# Side chain by side chain: a minibinder for a Psychroflexus IPExxxVDY family protein

The target is an IPExxxVDY family protein from Psychroflexus: MKKKKICLSDFDIYDYKLIGIHSQLEPHRIAYLINSKLDISFNRMEKDLDLKLTSKIVSFPIFEYFNQEWDTKSFLICNKVNDHYIDVPSSNLFTEEDLVQVEYLLKDHKQVDYLMKINDELNIFNPQIIIDKLSSIKQISMAYAIESKKIKYPEHLILE

The starting design is a minibinder of 71 residues: MSERLRRLLENERLRNTFDYIVEQDGVEEGERLANYFLDSDDEDDQIGFAYFFLKNRYGLTYEEADRIVNQ

Co-folded model of the target and the binder:
Amino acid sequence: MKKKKICLSDFDIYDYKLIGIHSQLEPHRIAYLINSKLDISFNRMEKDLDLKLTSKIVSFPIFEYFNQEWDTKSFLICNKVNDHYIDVPSSNLFTEEDLVQVEYLLKDHKQVDYLMKINDELNIFNPQIIIDKLSSIKQISMAYAIESKKIKYPEHLILE
Amino acid sequence: MSERLRRLLENERLRNTFDYIVEQDGVEEGERLANYFLDSDDEDDQIGFAYFFLKNRYGLTYEEADRIVNQ
């Protein structure tokens, strides 16, 4: 007889708060500023977040932080990357994209440069506290909550 | 080289960091990245970012980054 298992889908898809961040800063620079302003310690994960597409894998830089007081993980994720145009031959006819393709982790939120994902299994975290602090950073033009239930492809945010 | 970049590189620890970045990523990428150091005029912020960048961009330990910065 099998013991009851915790289902990952109950756990990984919607048990977090998500903040969209608009900034022109390079990923390491914004992570450093957020660390300073929020007094936290985002650090680059050893492996990027991989998204499998039909013909390729696209990797998104991701930083993680474990808050020992709340026993929770948070992530700072690049929502867009310049894809290396290996799959687009240079011999194609003229294109305005100049053989560089931007790939998005959340295509329904193309305006978002960075996503902060805050695990919140008990649904008790108020993201507005973080949003207020982020909005005080000069180089962040917008920060706002994104409802995790309204994301078109929530499986893209399953980490591990 | 801009005047702000020249002043940045007068600090020996920032110069050591910049030299390492150029060695790893080339001059063009190094100059692009220098602009993010110049996002602040505060030397303590610039040095703090140098350690953070070395650790997070290149996967270095603190001790490895410290040896580079203080060469």

The site centres on a helical stretch of the target that presents His28, Arg29, Ala31 and Tyr32. Around it lie the loop residues Leu25, Glu26, Asn43, Arg44 and Gln139, and Phe63 on a strand. The binder meets this surface with its helices 3 and 4. All structures and binding effects described here are model predictions, and none is an experimental finding.

Each variant makes one replacement in the baseline, the best design up to that point, and is ranked against it.

## 1. What does p.Gly48Asp do in binder helix 4?

The variant comes out far behind in the prediction. Gly48 only grazes target Tyr32, and with aspartate there the binder cannot be placed reliably on the target. Glycine has no side chain, so it probably allows a close approach that a charged group obstructs.

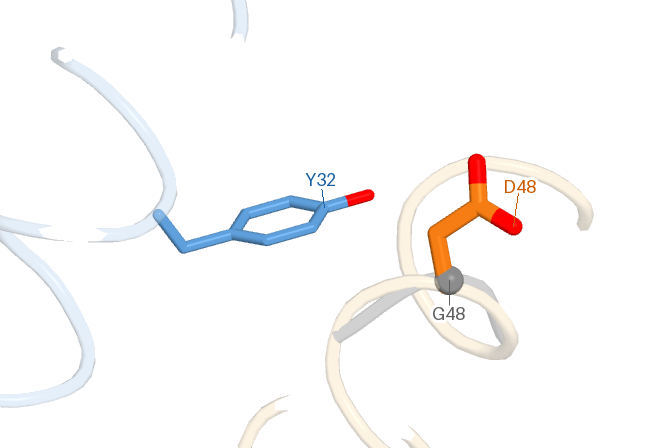
Close-up of p.Gly48Asp laid onto the earlier design's pose, with the old residue in gray, the new side chain in orange and target Tyr32 in blue. Throughout, dashed lines are the polar contacts of just the one model drawn; the text follows the consensus of the predictions, so the two can differ.

## 2. How does p.Phe53His fare?

Predicted affinity is far lower. Phe53, on binder helix 4, rests against target His28, whereas the histidine variant yields no trustworthy complex. Histidine keeps a flat ring but is smaller and more polar, which suggests that this contact depends on a hydrophobic surface.

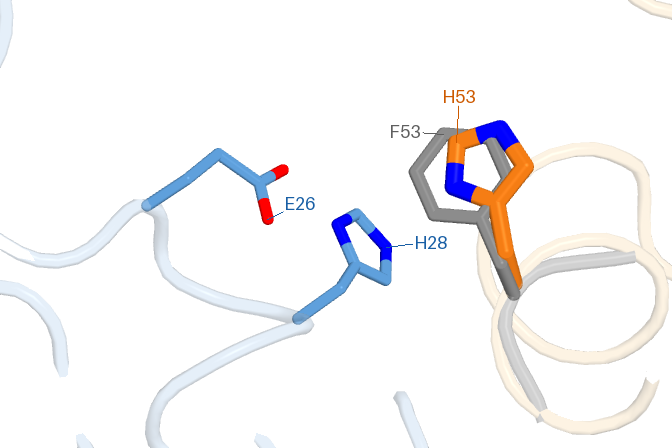
The p.Phe53His variant laid onto the earlier design's pose, with target Glu26 and His28.

## 3. What follows from p.Arg57Tyr?

This variant is predicted to bind more tightly, and it becomes the baseline. Both side chains lie against target His28 from binder helix 4, so the partner is unchanged. A rigid aromatic ring may cover the histidine more effectively than a long, flexible arginine does.

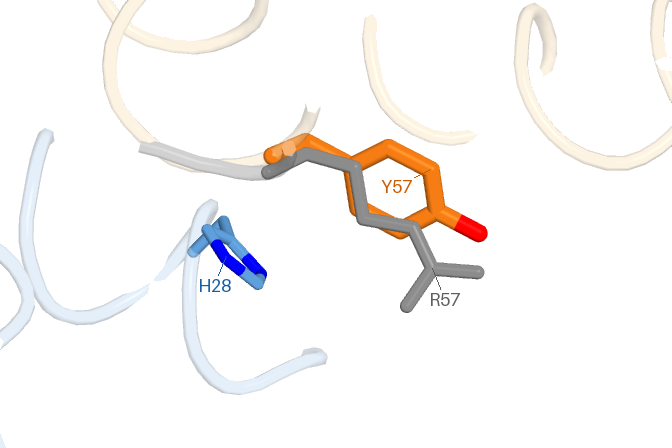
The replacement p.Arg57Tyr beside target His28.

## 4. How does p.Tyr36Glu compare, over on binder helix 3?

It scores above the baseline and is carried forward. Tyr36 leans on target Glu26, and the new glutamate keeps that contact while bringing negative charges close together. That would normally be unfavorable, so the contacts do not explain the gain. A slimmer, more polar side chain may simply fit here better.

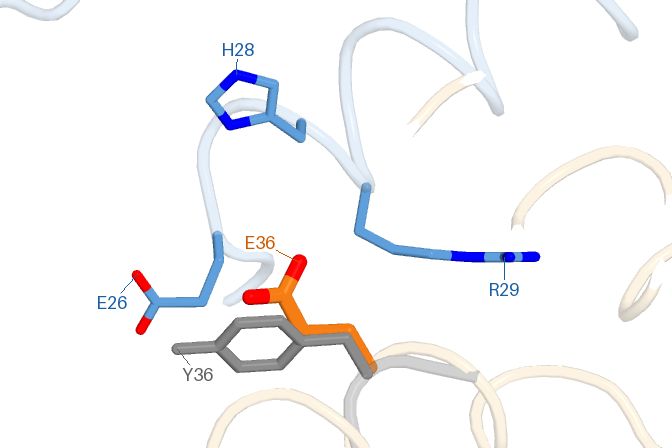
The replacement p.Tyr36Glu with target Glu26, His28 and Arg29.

## 5. What is the effect of p.Ala50Leu?

The result is a poorer predicted binder, so Ala50 stays. Neither residue at this helix 4 position keeps a contact with the target, but in the variant binder Phe52 loses touch with target Phe63. The added bulk may shift how the helix sits within the binder.

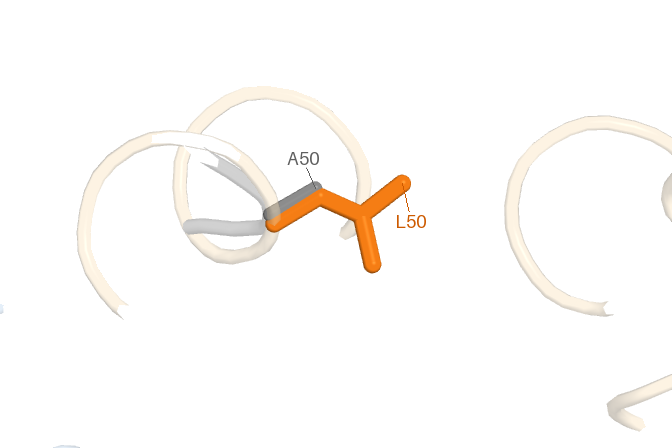
The replacement p.Ala50Leu, with no target residue near enough to draw.

## 6. What does p.Val69Ile do in binder helix 5?

Predicted affinity is higher, and Ile69 joins the baseline. Neither valine nor isoleucine touches the target consistently, so the interface offers no explanation. The extra carbon could improve the binder's own packing or helix stability, though that is a guess.

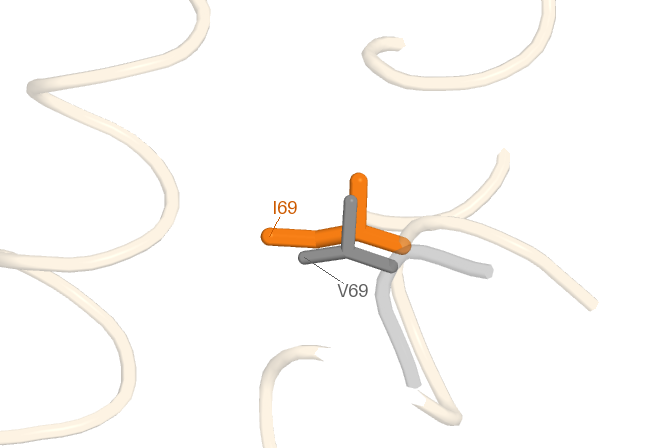
The replacement p.Val69Ile, with the target too distant to appear.

## 7. Where does p.Asp45Arg rank?

It scores far below the baseline. Asp45, on binder helix 4, forms a salt bridge with target Arg29 and a backbone hydrogen bond with target Tyr32. With arginine, no convincing binding arrangement emerges. The likely cause is that attraction to Arg29 gives way to repulsion between positive charges.

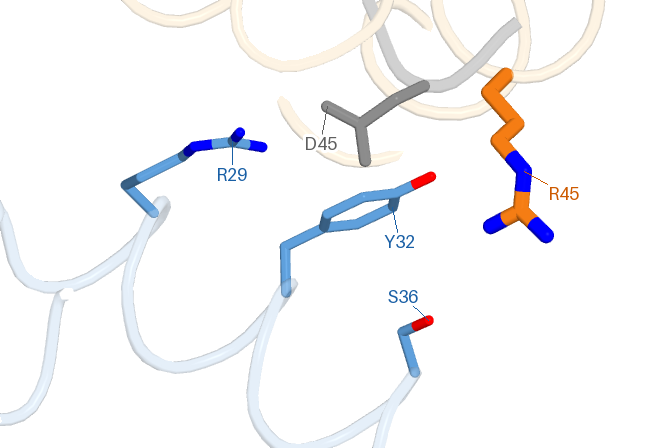
The replacement p.Asp45Arg with target Arg29, Tyr32 and Ser36.

## 8. What happens with p.Glu36Gln?

The variant comes out ahead in the prediction and takes over as the baseline. Glutamine still lies against target Glu26, although the glutamate's hydrogen bond to the backbone of target Arg29 disappears. The neutral amide has nearly the same shape, so relief from the repulsion with Glu26 probably outweighs the lost bond.

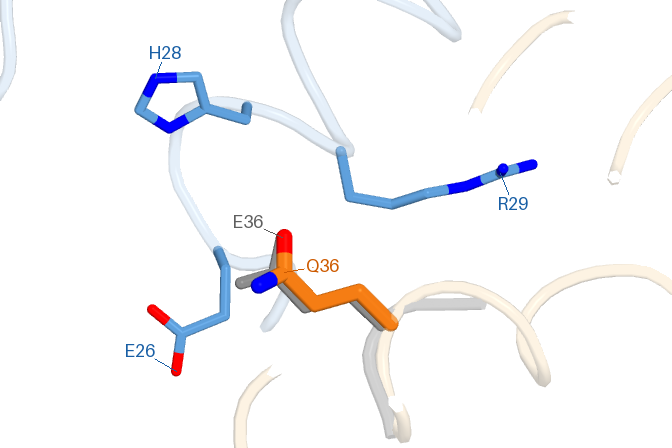
The replacement p.Glu36Gln with target Glu26, His28 and Arg29.

## 9. How does the reversal p.Tyr57Arg fare in this background?

It is predicted to bind more weakly, and the tyrosine is retained. Where Tyr57 sits against target His28, the restored arginine hardly reaches it. This agrees with variant 3 and shows that the preference survives the replacements at binder positions 36 and 69.

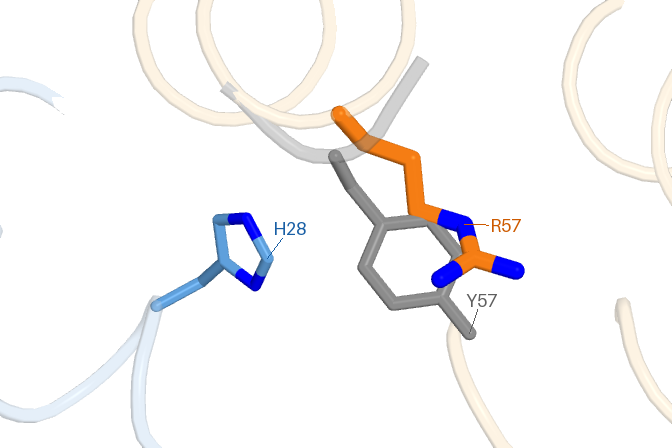
The replacement p.Tyr57Arg beside target His28.

## 10. What comes of p.Phe52His?

Predicted affinity is lower. Phe52, on binder helix 4, nestles among target His28, Ala31, Tyr32 and Phe63. Histidine adds a hydrogen bond to the His28 backbone but loses Phe63. Other contacts go too: binder Asp39 with target Leu25, binder Phe53 with target His28, and the hydrogen bond from binder Asn56 to target Asn43. This largely nonpolar patch seems to prefer a hydrophobic ring.

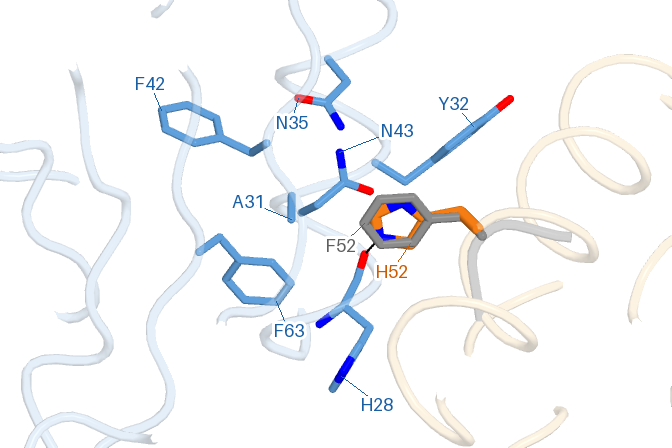
The replacement p.Phe52His among target His28, Ala31, Tyr32, Asn35, Phe42, Asn43 and Phe63.

## 11. How does p.Tyr57Ser compare?

It comes out behind in the prediction. Serine trades the ring's packing against target His28 for a hydrogen bond to it, and binder Gln36 gains a hydrogen bond to the backbone of target Arg29. Such bonds compete with water, and here they apparently fail to repay the lost ring surface.

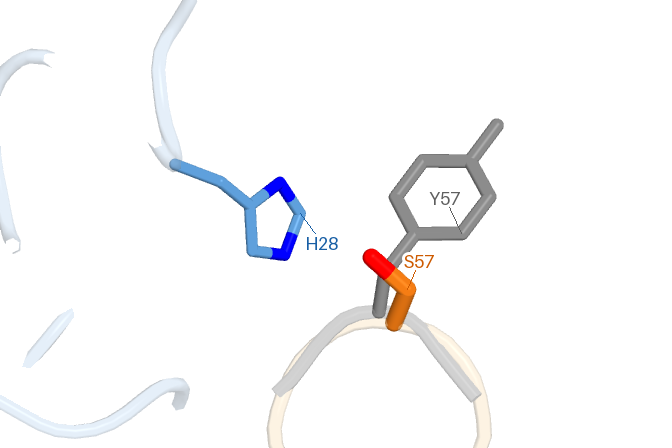
The replacement p.Tyr57Ser beside target His28.

## 12. What does p.Phe49Trp do in binder helix 4?

It makes a far poorer predicted binder. Tryptophan touches target His28, Arg29 and Tyr32 just as phenylalanine does, but the surroundings change. Binder Asp39 loses its contact with target Leu25 and its hydrogen bond to target Gln139. Binder Gln36 swaps packing for a hydrogen bond at target Glu26, and binder Asp45 gains a hydrogen bond to Tyr32. The larger ring may be levering helix 3 out of position.

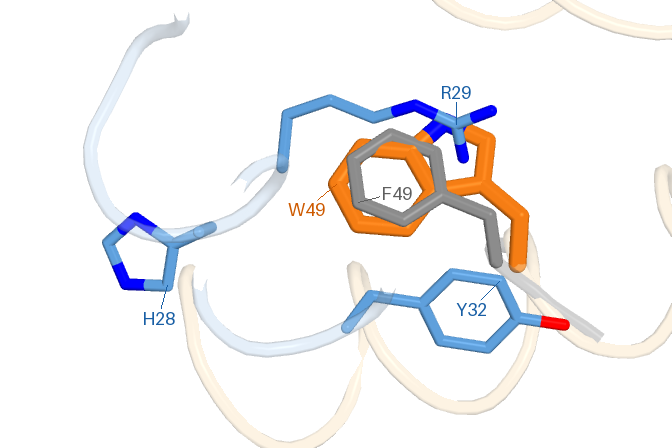
The replacement p.Phe49Trp with target His28, Arg29 and Tyr32.

## 13. Where does p.Tyr57His rank?

This variant scores below the baseline. Both rings rest on target His28, so the contacts alone do not separate them. Taken with the arginine and serine variants, the result suggests that binder position 57 benefits from tyrosine's broader aromatic face.

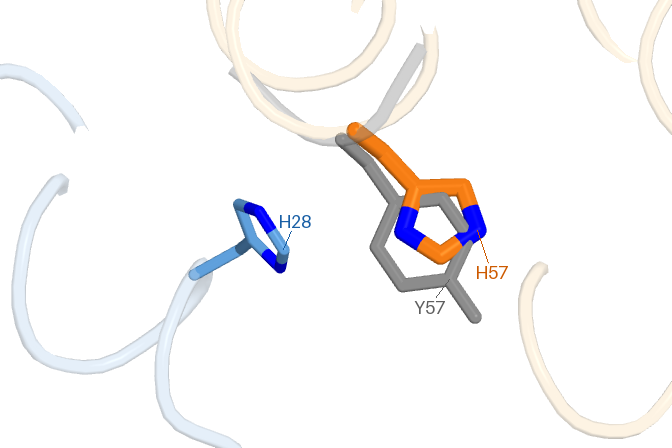
The replacement p.Tyr57His beside target His28.

## 14. What is the effect of p.Asp45Leu?

The variant is predicted to bind far more weakly. Leucine gives up the salt bridge to target Arg29 and the backbone hydrogen bond to target Tyr32, which it merely brushes. Binder Asp39 also parts from target Leu25. Since leucine branches much as aspartate does, the missing carboxylate is the probable cause.

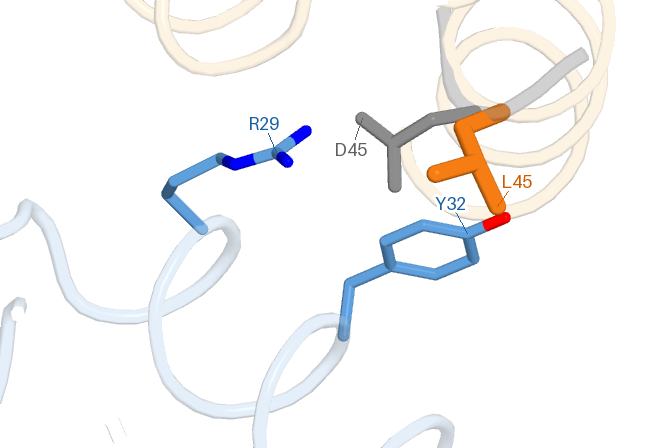
The replacement p.Asp45Leu with target Arg29 and Tyr32.

## 15. How does p.Gly48Met fare?

Its predicted affinity is lower. Methionine lies against target Tyr32, which glycine only skims, and binder Asp45 gains packing and a hydrogen bond with the same tyrosine. However, binder Phe52 loses target Phe63. As with aspartate in variant 1, a side chain here may keep helix 4 from seating fully.

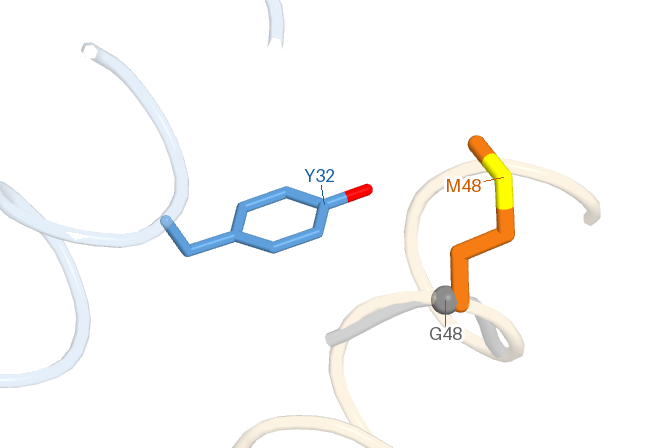
The replacement p.Gly48Met beside target Tyr32.

## 16. What follows from p.Phe49Ile?

The prediction puts it far behind. Binder Phe49 spans target His28, Arg29 and Tyr32, while the isoleucine variant settles into no dependable position on the target. Isoleucine is hydrophobic but short and branched. Together with the tryptophan result, this points to a need for a flat ring of a particular size.

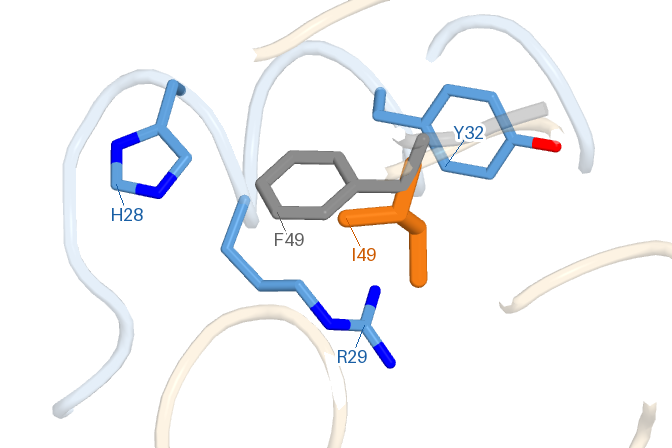
The replacement p.Phe49Ile with target His28, Arg29 and Tyr32.

## 17. What happens with p.Asp45Glu?

Predicted affinity is about the same, and the baseline keeps Asp45. Glutamate preserves the salt bridge to target Arg29 and the backbone hydrogen bond to target Tyr32, and also packs against that tyrosine. Binder Phe49 gains a backbone hydrogen bond to Tyr32, while binder Asp39 loses target Leu25 and binder Lys55 loses its hydrogen bond to target Asn43. Charge appears to matter more here than length.

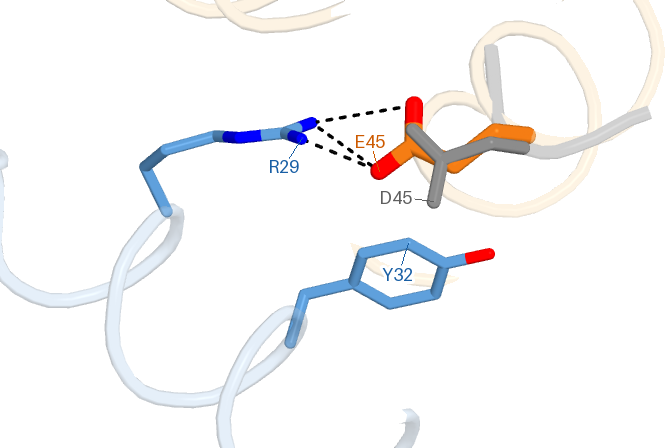
The replacement p.Asp45Glu with target Arg29 and Tyr32.

## The resulting design and the target's preferences

The best design of the series is: MSERLRRLLENERLRNTFDYIVEQDGVEEGERLANQFLDSDDEDDQIGFAYFFLKNYYGLTYEEADRIINQ

It carries p.Tyr36Gln, p.Arg57Tyr and p.Val69Ile. Its predicted affinity is far higher than that of the starting design, and its interface is modelled with confidence.

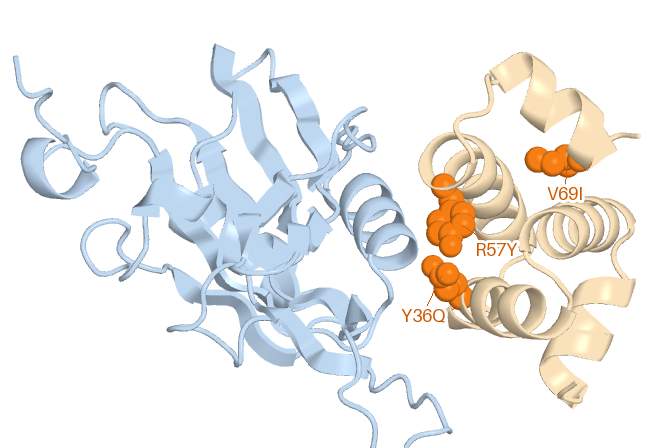
The whole final complex, with the target in pale blue, the binder in pale orange and the side chains that differ from the start as orange spheres.

The predictions favor an aromatic face on binder helix 4, gathered around target His28 and Tyr32. That means phenylalanine at positions 49, 52 and 53 and tyrosine at 57, with small residues, glycine and alanine, at 48 and 50. They also favor aspartate or glutamate at binder position 45 to pair with target Arg29, and neutral glutamine at 36 beside target Glu26. Away from the interface, isoleucine is preferred to valine at 69.

Polar contacts complete the modelled interface, though no variant tests them directly. Binder Arg32 pairs with target Glu26, and binder Asp39 with target Arg29 and Gln139. Binder Lys55 and Asn56 hydrogen-bond to target Asn43, and Asn56 also reaches target His28 and Arg44.

The predictions disfavor a positive or nonpolar residue at binder position 45, added bulk at 48 or 50, a larger ring or branched chain at 49, and histidine at 52, 53 or 57. Against this target, they favor keeping a well-fitted aromatic ring over trading it for a hydrogen bond.